# Editing a minibinder against a bacterial GatB/YqeY family protein

The target, a GatB/YqeY family protein: MSVKEQILNDIKEAMKSKDNFKRDTLRLINSVFKQIEVDERVELSDERVFAILQTEIKRRNESATQYKAGAREDLADKELNEIAIISLYLPKQLSDEELEAKMKELIASIGANDIKDLGKLMKVAKDEFGASCDGKRMSECAKKMLSK

The starting binder, 66 residues long: SRRSLRGITPEALKKARAFAKALARHARRHGRPGLSPEDLELIREAARRAPPSDRRAFEYVLREAQ

In silico complex, binder last:
């Protein structure tokens, strides 16, 4: 069962259990899926779904920080609670230390040693742990390690 | 400029604009075309709760959003 299918199924389950917050959070996520499928005329792969979920988490973290700056902890907490639900559908995200360790191993494994190898490194890294690390974090880490 | 930024630091203005941006993102997420009167009231409330140094920035952004 795909991640998108799991999310759709869990909307139905949240309705049955009257977990309105989870239901509403997952409906917002499905709305993002539908918009992208319409705009791009595609069916979403699991890889694509993971990238969308990581983006949605990033945006909610930004909003939470922005709400705290306006002294609205209640609005920030709602964003964080939505993040907790969305995170259930992603693998555990790598810490900075874990990402650096995995990238170091991968660089050694493929023999990458300067910035011209960035494209090759990114393809392999995405295959290996793309669901556990968003593309921006991954590319920043790779660039840093290949530049030194 | 039509509006004065007098007494508003770039940091305070960035913070206030970010707050309004978070509200706009929330509105779009829920299918609303823009900030509602309720959203504008949230900005007004943020101005009242803000430290004095930031208050003018939130008031400025409220006027921008109207």
């Amino acid at each position: 069962m795909s991640v998108k299918e799991q999310i759709l199924n869990d909307i139905k389950e949240a309705m049955k259990s009257k977990d309105n917050f989870k239901r509403d959070t997952l409906r917002l996520i499905n709305s993002v899926f539908k918009q992208i499928e319409v705009d791009e005329r595609v069916e979403l792969s699991d890889e694509r779904v993971f990238a969308i979920l990581q983006t949605e988490i990033k945006r909610r973290n930004e909003s939470a920080t922005q709400y705290k700056a306006g002294a609205r902890e209640d609005l920030a907490d709602k964003e964080l609670n939505e993040i907790a639900i969305i995170s259930l559908y992603l693998p555990k995200q790598l810490s900075d230390e874990e990402l650096e360790a995995k990238m170091k191993e991968l660089i050694a494994s493929i023999g990458a040693n300067d910035i011209k190898d960035l494209g090759k490194l990114m393809k392999v890294a995405k295959d290996e742990f793309g669901a556990s690390c968003d593309g921006k974090r991954m590319s920043e880490c790779a660039k840093k390690m290949l530049s030194k | 400029s039509r509006r004065s930024l007098r007494g508003i630091t770039p940091e305070a203005l960035k913070k206030a604009r970010a707050f309004a941006k978070a509200l706009a993102r929330h509105a779009r997420r829920h299918g609303r075309p823009g900030l509602s009167p309720e959203d504008l009231e949230l900005i007004r409330e943020a101005a009242r709760r803000a430290p004095p140094s930031d208050r003018r920035a939130f008031e400025y952004v409220l006027r921008e959003a109207q």

The site is a mostly helical surface. The target's Tyr67 and Leu28 offer hydrophobic packing, Ser63 and Gln66 offer hydrogen bonds, and Arg60, Glu79 and Glu82 form a patch of mixed charge. The binder meets them with its first helix.

Every binding verdict here, like every structure, is computed rather than measured. Each mutant edits the best binder so far, called the baseline, and is compared with it.

## p.Lys15Phe, p.Arg29Trp and p.Leu42Trp

What do three aromatic rings do? On helix 1, Lys15 touches target Ala69, while Arg29 lies against target Leu28 and Arg60 and forms salt bridges with Glu79 and Glu82. On helix 2, Leu42 grazes target Arg72 and Leu75.

The mutant ranks far worse and cannot be placed reliably on the target. Lost charge pairing or added bulk could be responsible.

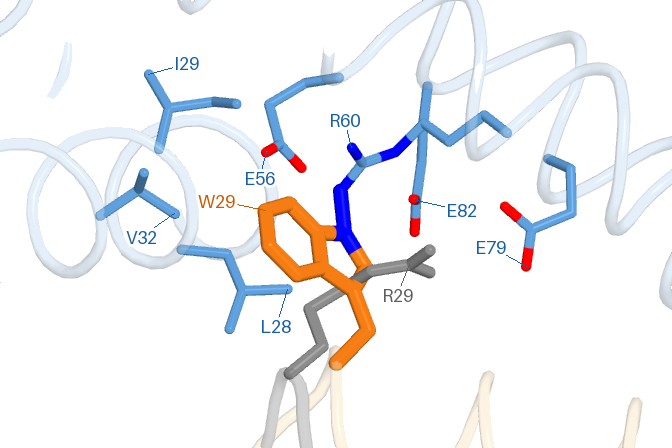
The p.Arg29Trp edit near target Leu28, Glu79 and Glu82, with the old side chain gray, the new one orange and target residues blue. Each close-up shows one of several predicted models, with close polar atoms joined by dashes; the discussion ignores those that don't recur across predictions.

## p.Leu23Phe

Can phenylalanine replace Leu23, which rests against target Tyr67 from helix 1?

This edit is predicted to diminish binding greatly, leaving no dependable pose. Both side chains are hydrophobic, so shape is the likely problem: a rigid ring may not fit where leucine does.

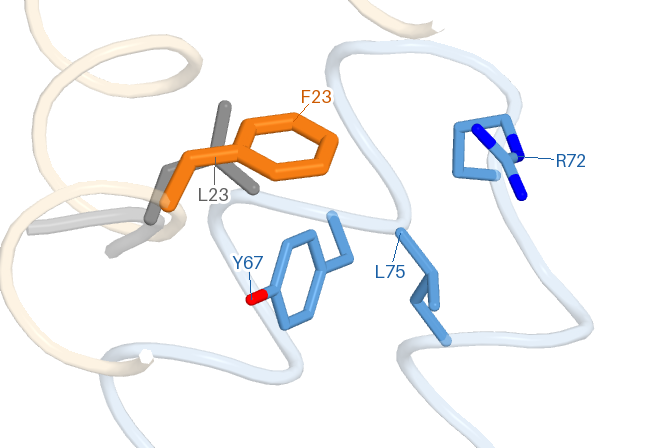
The p.Leu23Phe edit beside target Tyr67, Arg72 and Leu75.

## p.Leu42Tyr

What if Leu42, only brushing target Arg72 and Leu75, becomes tyrosine?

The mutant ranks worse, although Tyr42 now packs against both residues. More contact need not mean a better fit, and accommodating the ring may disturb packing elsewhere.

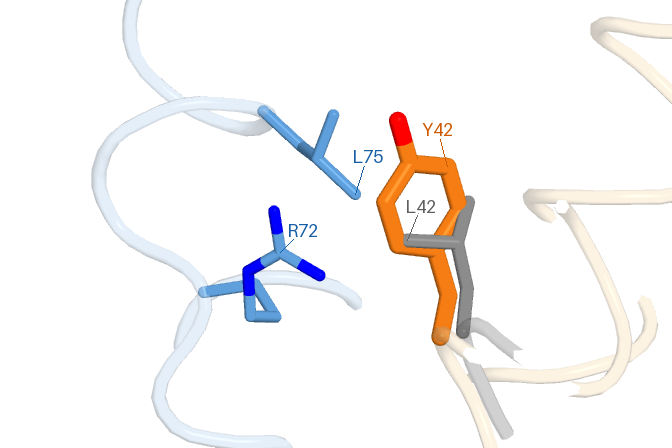
The p.Leu42Tyr edit beside target Arg72 and Leu75.

## p.Leu42Ile

How does leucine's isomer fare in the same light contact with target Arg72 and Leu75?

It outperforms the starting design in silico, and p.Leu42Ile enters the baseline. Ile42 still only grazes those residues, so contacts do not explain the gain. Branching nearer the backbone, at the same size, may suit the local packing.

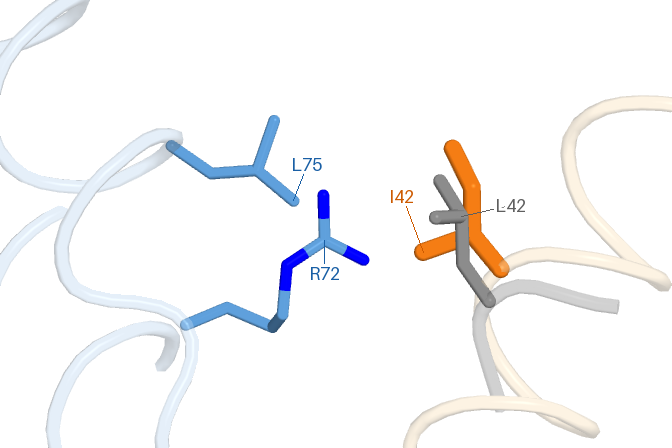
The p.Leu42Ile edit beside target Arg72 and Leu75.

## p.Lys15Pro, p.Ala18Met and p.Arg25Gln

What follows from three changes along helix 1? Lys15 touches target Ala69, Ala18 meets target Gln66, and Arg25 pairs with target Glu62 while hydrogen bonding to Ser63 and Gln66.

Predicted binding is sharply reduced. Pro15 skims target Gln66 and Met18 packs against it, but the binder's Ala22 loses its contact there. Gln25 keeps only the bond to target Ser63. Proline may distort the helix, and the lost polar contacts may contribute, but the edits are not separated.

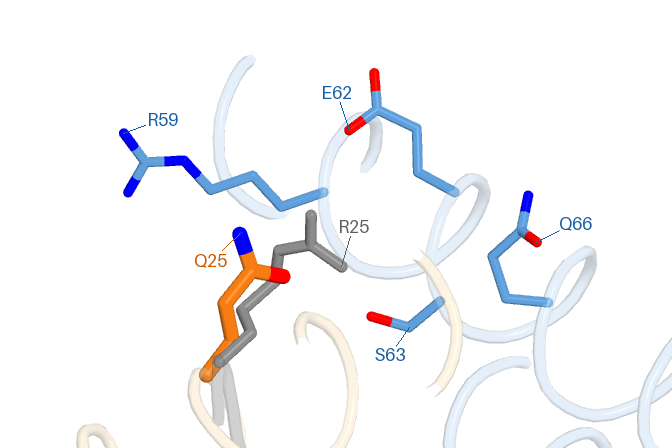
The p.Arg25Gln edit near target Glu62, Ser63 and Gln66.

## p.Ala22Glu, p.Arg25His and p.Ile42Met

How do glutamate, histidine and methionine fare together? Ala22 nestles among target Ser63, Gln66 and Tyr67, its backbone hydrogen bonded to the tyrosine. Arg25 engages target Glu62, Ser63 and Gln66, and Ile42 brushes target Arg72 and Leu75.

The combination underperforms badly in silico, with no trustworthy placement. Glutamate plausibly brings too much size and charge into alanine's small space, though the other edits may share the blame.

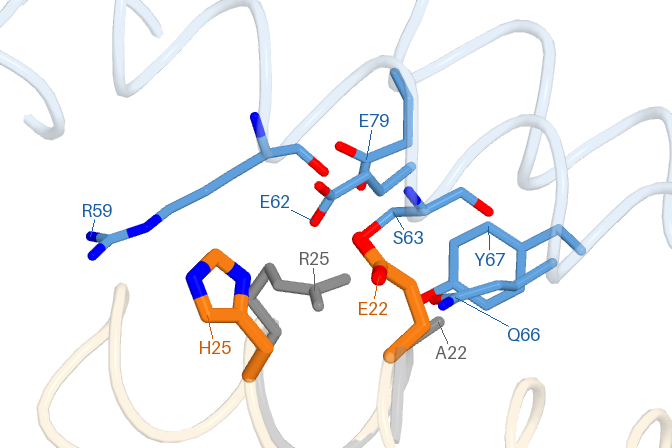
The p.Ala22Glu and p.Arg25His edits, overlaid on the earlier pose, near target Glu62, Ser63, Gln66 and Tyr67.

## p.Leu23Met, p.Ile42Val and p.Ala46Phe

What happens when nonpolar residues are exchanged for others? Leu23 leans on target Tyr67, while on helix 2, Ile42 grazes target Arg72 and Leu75 and Ala46 just reaches target Gly70.

The set is predicted to be very harmful, and the binder's position becomes uncertain. Phe46 might crowd the target loop around Gly70, or Met23 might fit less well than leucine.

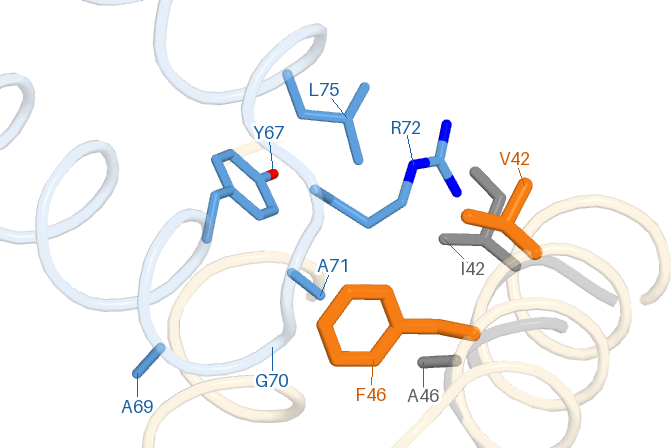
The p.Ile42Val and p.Ala46Phe edits, overlaid on the earlier pose, near target Gly70, Arg72 and Leu75.

## p.Ala18Ser, p.Arg29Asp and p.Arg49Tyr

What comes of replacing an alanine and two arginines? Ala18 touches target Gln66, Arg29 pairs with target Glu79 and Glu82, and Arg49 on helix 2 sits near the similarly charged target Arg72.

This mutant ranks far below the baseline and yields no credible complex. Asp29 would face acidic target residues, a repulsion that could outweigh any relief from removing Arg49.

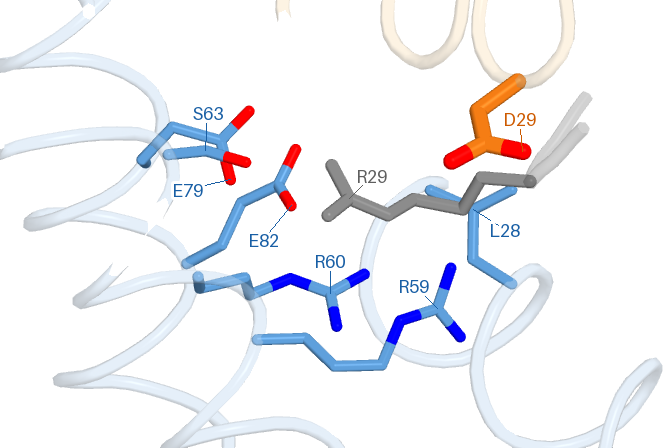
The p.Arg29Asp edit near target Arg60, Glu79 and Glu82.

## p.Ala18Ser, p.Arg25Lys and p.Arg29His

Are related side chains interchangeable here? Ala18 meets target Gln66, Arg25 bonds to target Glu62, Ser63 and Gln66, and Arg29 bridges target Glu79 and Glu82.

Predicted binding falls steeply, and the new contacts cannot be read with confidence. Lysine keeps the charge but lacks arginine's broad hydrogen bonding group, while histidine is shorter and mostly neutral. Either difference could matter, as could the serine.

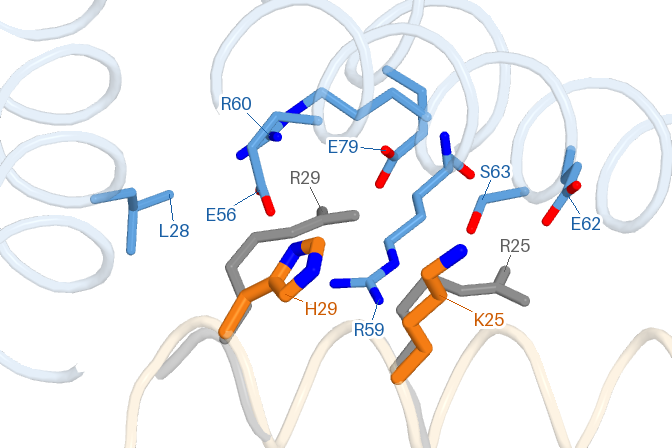
The p.Arg29His and p.Arg25Lys edits, overlaid on the earlier pose, near target Arg60, Glu62, Ser63 and Glu79.

## p.Ile42Val

What does trimming one carbon do to Ile42, which lightly touches target Arg72 and Leu75?

The mutant underperforms in silico, so isoleucine stays. Val42 makes the same faint contacts, leaving the difference unexplained. Since valine also branches near the backbone, branching alone seems insufficient.

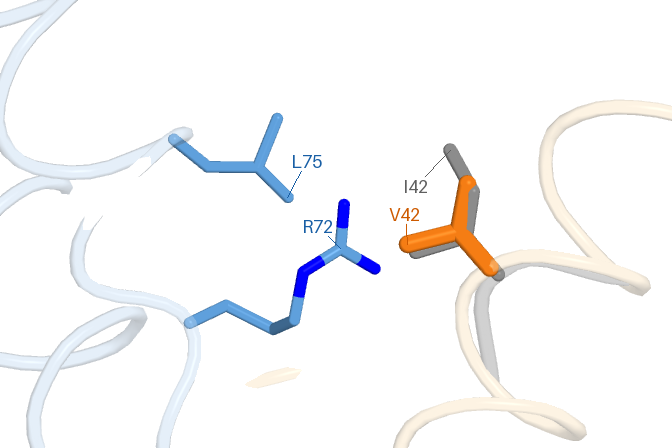
The p.Ile42Val edit beside target Arg72 and Leu75.

## p.Lys15Arg, p.Phe19Asp and p.Arg29Glu

How does helix 1 respond to a new charge pattern? Lys15 touches target Ala69, Phe19 lies against target Tyr67, Gly70 and Arg72, and Arg29 pairs with target Glu79 and Glu82.

These edits are predicted to diminish binding severely, and no reliable arrangement emerges. Losing the aromatic ring and reversing the charge at position 29 are both plausible causes.

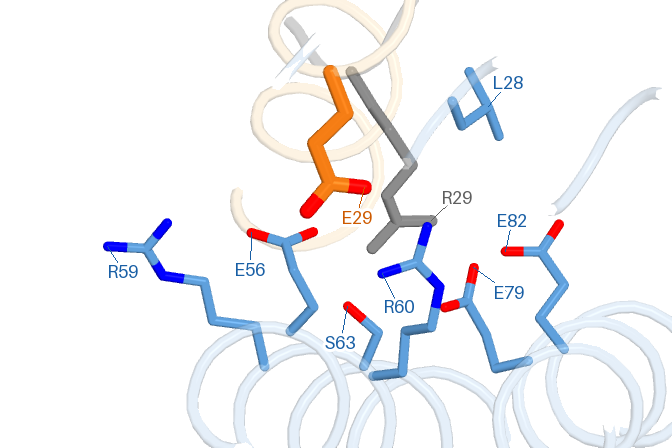
The p.Arg29Glu edit, overlaid on the earlier pose, near target Arg60, Glu79 and Glu82.

## p.Leu23Tyr, p.Ala46Ser and p.Arg49Trp

What about two rings and a serine? Leu23 contacts target Tyr67, Ala46 skims target Gly70, and Arg49 lies near the positive charge of target Arg72.

The design ranks much worse, with its placement unresolved. Tyr23 may crowd the interface, consistent with the phenylalanine result, although here it is not tested alone.

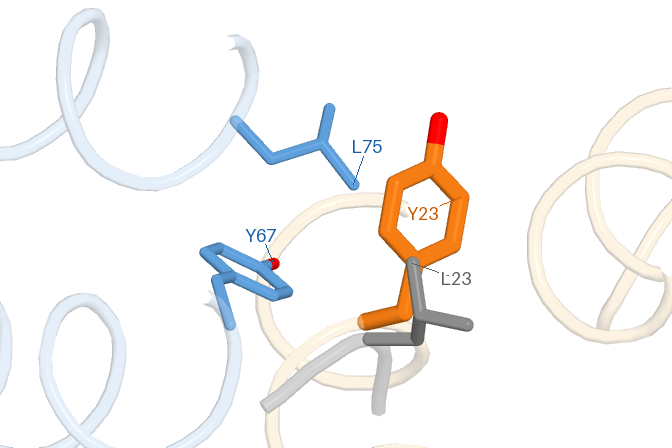
The p.Leu23Tyr edit beside target Tyr67 and Leu75.

## p.Phe19Gly, p.Ala22Arg and p.His26Leu

Can the bulk around target Tyr67 be redistributed? The binder's Phe19 and Ala22 both pack against it, and His26, also on helix 1, grazes both it and target Glu79.

Predicted binding is greatly reduced, with no convincing pose. Glycine removes a packing surface and may loosen the helix, while arginine may be too large for position 22.

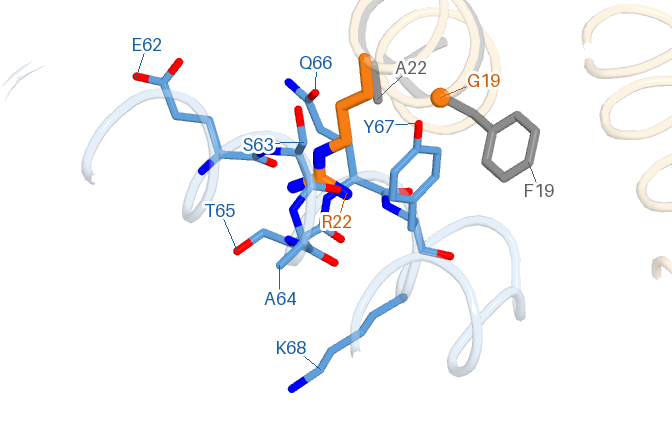
The p.Ala22Arg and p.Phe19Gly edits, overlaid on the earlier pose, near target Ser63, Gln66 and Tyr67.

## p.Lys21Gln, p.His26Asn and p.Asp54Lys

What do three polar substitutions do? Lys21 on helix 1 and Asp54 on helix 3 have no consistent target contact, and His26 brushes target Tyr67 and Glu79.

Together they are predicted to boost binding, and all three join Ile42 in the baseline. Asn26 keeps the same light contacts, while Gln21 and Lys54 gain no steady partner, so the contacts offer no explanation. An effect on the binder's own fold or charge distribution is possible, but no single edit can be credited.

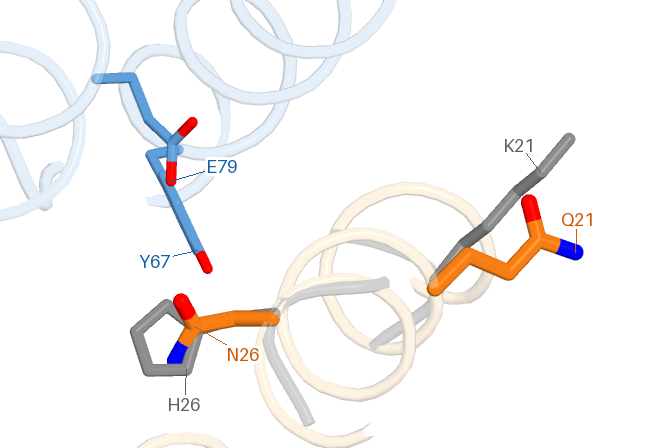
The p.His26Asn and p.Lys21Gln edits, shown with target Tyr67 and Glu79.

## p.Arg25Gln, p.Arg49His and p.Phe58Arg

What if two arginines go and another arrives? In this baseline, Arg25 rests against target Arg59 and hydrogen bonds to Ser63 and Gln66. Arg49 is near target Arg72, and Phe58 on helix 3 grazes target Gly70.

Predicted binding is essentially unchanged, and the edits are not kept. Gln25 only brushes target Arg59 and Ser63, His49 has no lasting contact, and Arg58 skims target Ala69 and Gly70. The binder's Ala22 and Arg29 also lose their packing against target Gln66 and Leu28, respectively. Easing repulsion at position 49 may offset these losses.

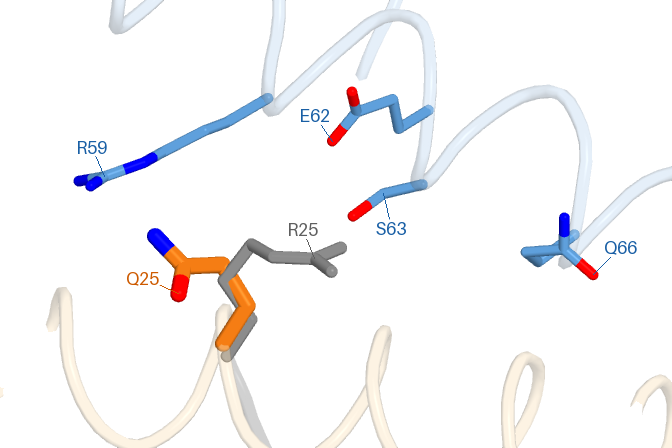
The p.Arg25Gln edit near target Arg59, Ser63 and Gln66.

## p.Arg29Glu

Which charge suits the mixed patch? Arg29 packs against target Leu28 and the like-charged Arg60, while forming salt bridges with target Glu79 and Glu82.

The reversal is predicted to be very harmful. Glu29 gains a salt bridge to target Arg60, but loses the original pairings and sits near target Glu56 and Glu82. The acidic residues appear to dominate this patch.

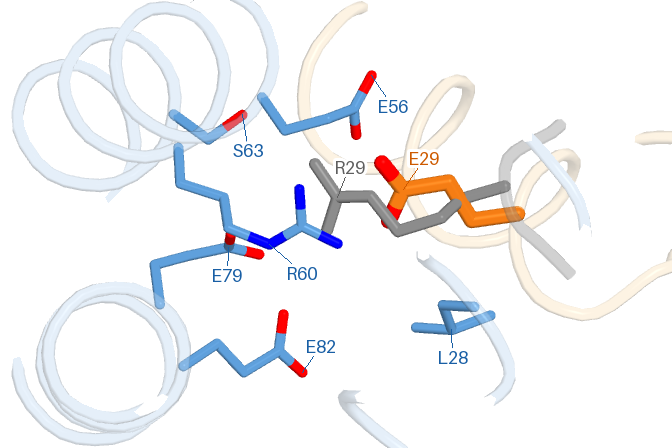
The p.Arg29Glu edit among target Glu56, Arg60, Glu79 and Glu82.

## p.Arg25Leu, p.Asn26Asp and p.Arg29Asn

How does a less positive helix 1 fare? Arg25 contacts target Arg59, Ser63 and Gln66, Asn26 grazes target Tyr67 and Glu79, and Arg29 bridges target Glu79 and Glu82.

It ranks far worse, and no pose can be trusted. Asn29 cannot form salt bridges and Asp26 may repel target Glu79, so a charge mismatch is a reasonable guess.

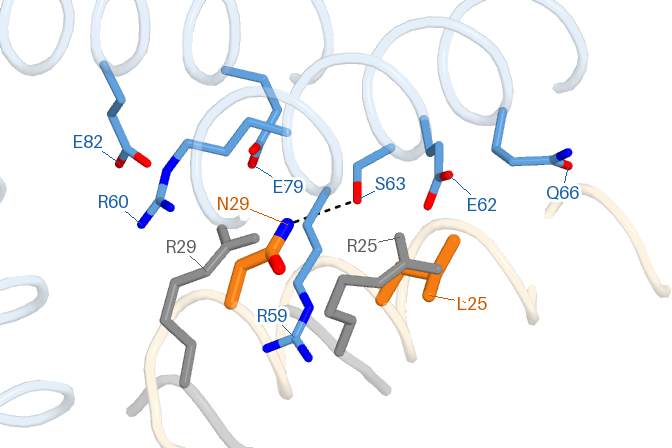
The p.Arg29Asn and p.Arg25Leu edits near target Ser63, Gln66, Glu79 and Glu82.

## The final design

The best design carries p.Lys21Gln, p.His26Asn, p.Leu42Ile and p.Asp54Lys. It ranks far better than the start and has a confidently predicted interface, in which Ile42 now packs against target Leu75.

Its sequence: SRRSLRGITPEALKKARAFAQALARNARRHGRPGLSPEDLEIIREAARRAPPSKRRAFEYVLREAQ

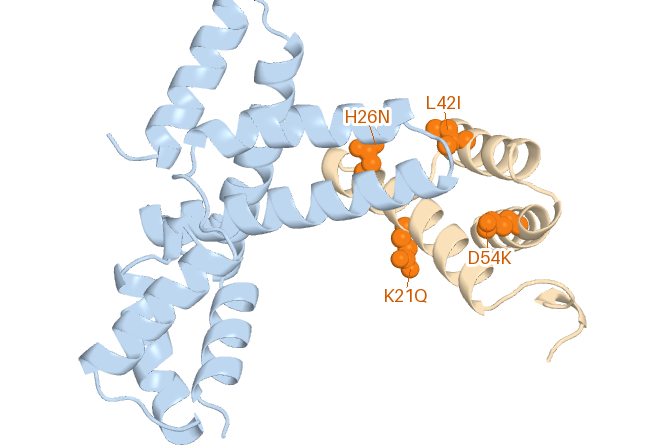
The final complex, with the target pale blue, the binder pale orange and side chains that differ from the start as orange spheres.

## What this target wants from a binder

The predictions favor a helix that surrounds target Tyr67 with Phe19, a small Ala22 and Leu23, while Ala18 meets target Gln66 and His30 meets target Leu28. Single edits support leucine over phenylalanine at position 23, and arginine over glutamate at position 29, facing target Glu79 and Glu82. The preferences at positions 19 and 22 rest on combined edits. Arg25 supplies hydrogen bonds to target Ser63 and Gln66, though glutamine is tolerated in one combination.

At the binder's periphery, the predictions favor isoleucine at position 42 and the trio of Gln21, Asn26 and Lys54. They argue against rings at positions 23 and 42, negative charge at 29 and, less certainly, bulk at 22 or proline and glycine within the contacting helix.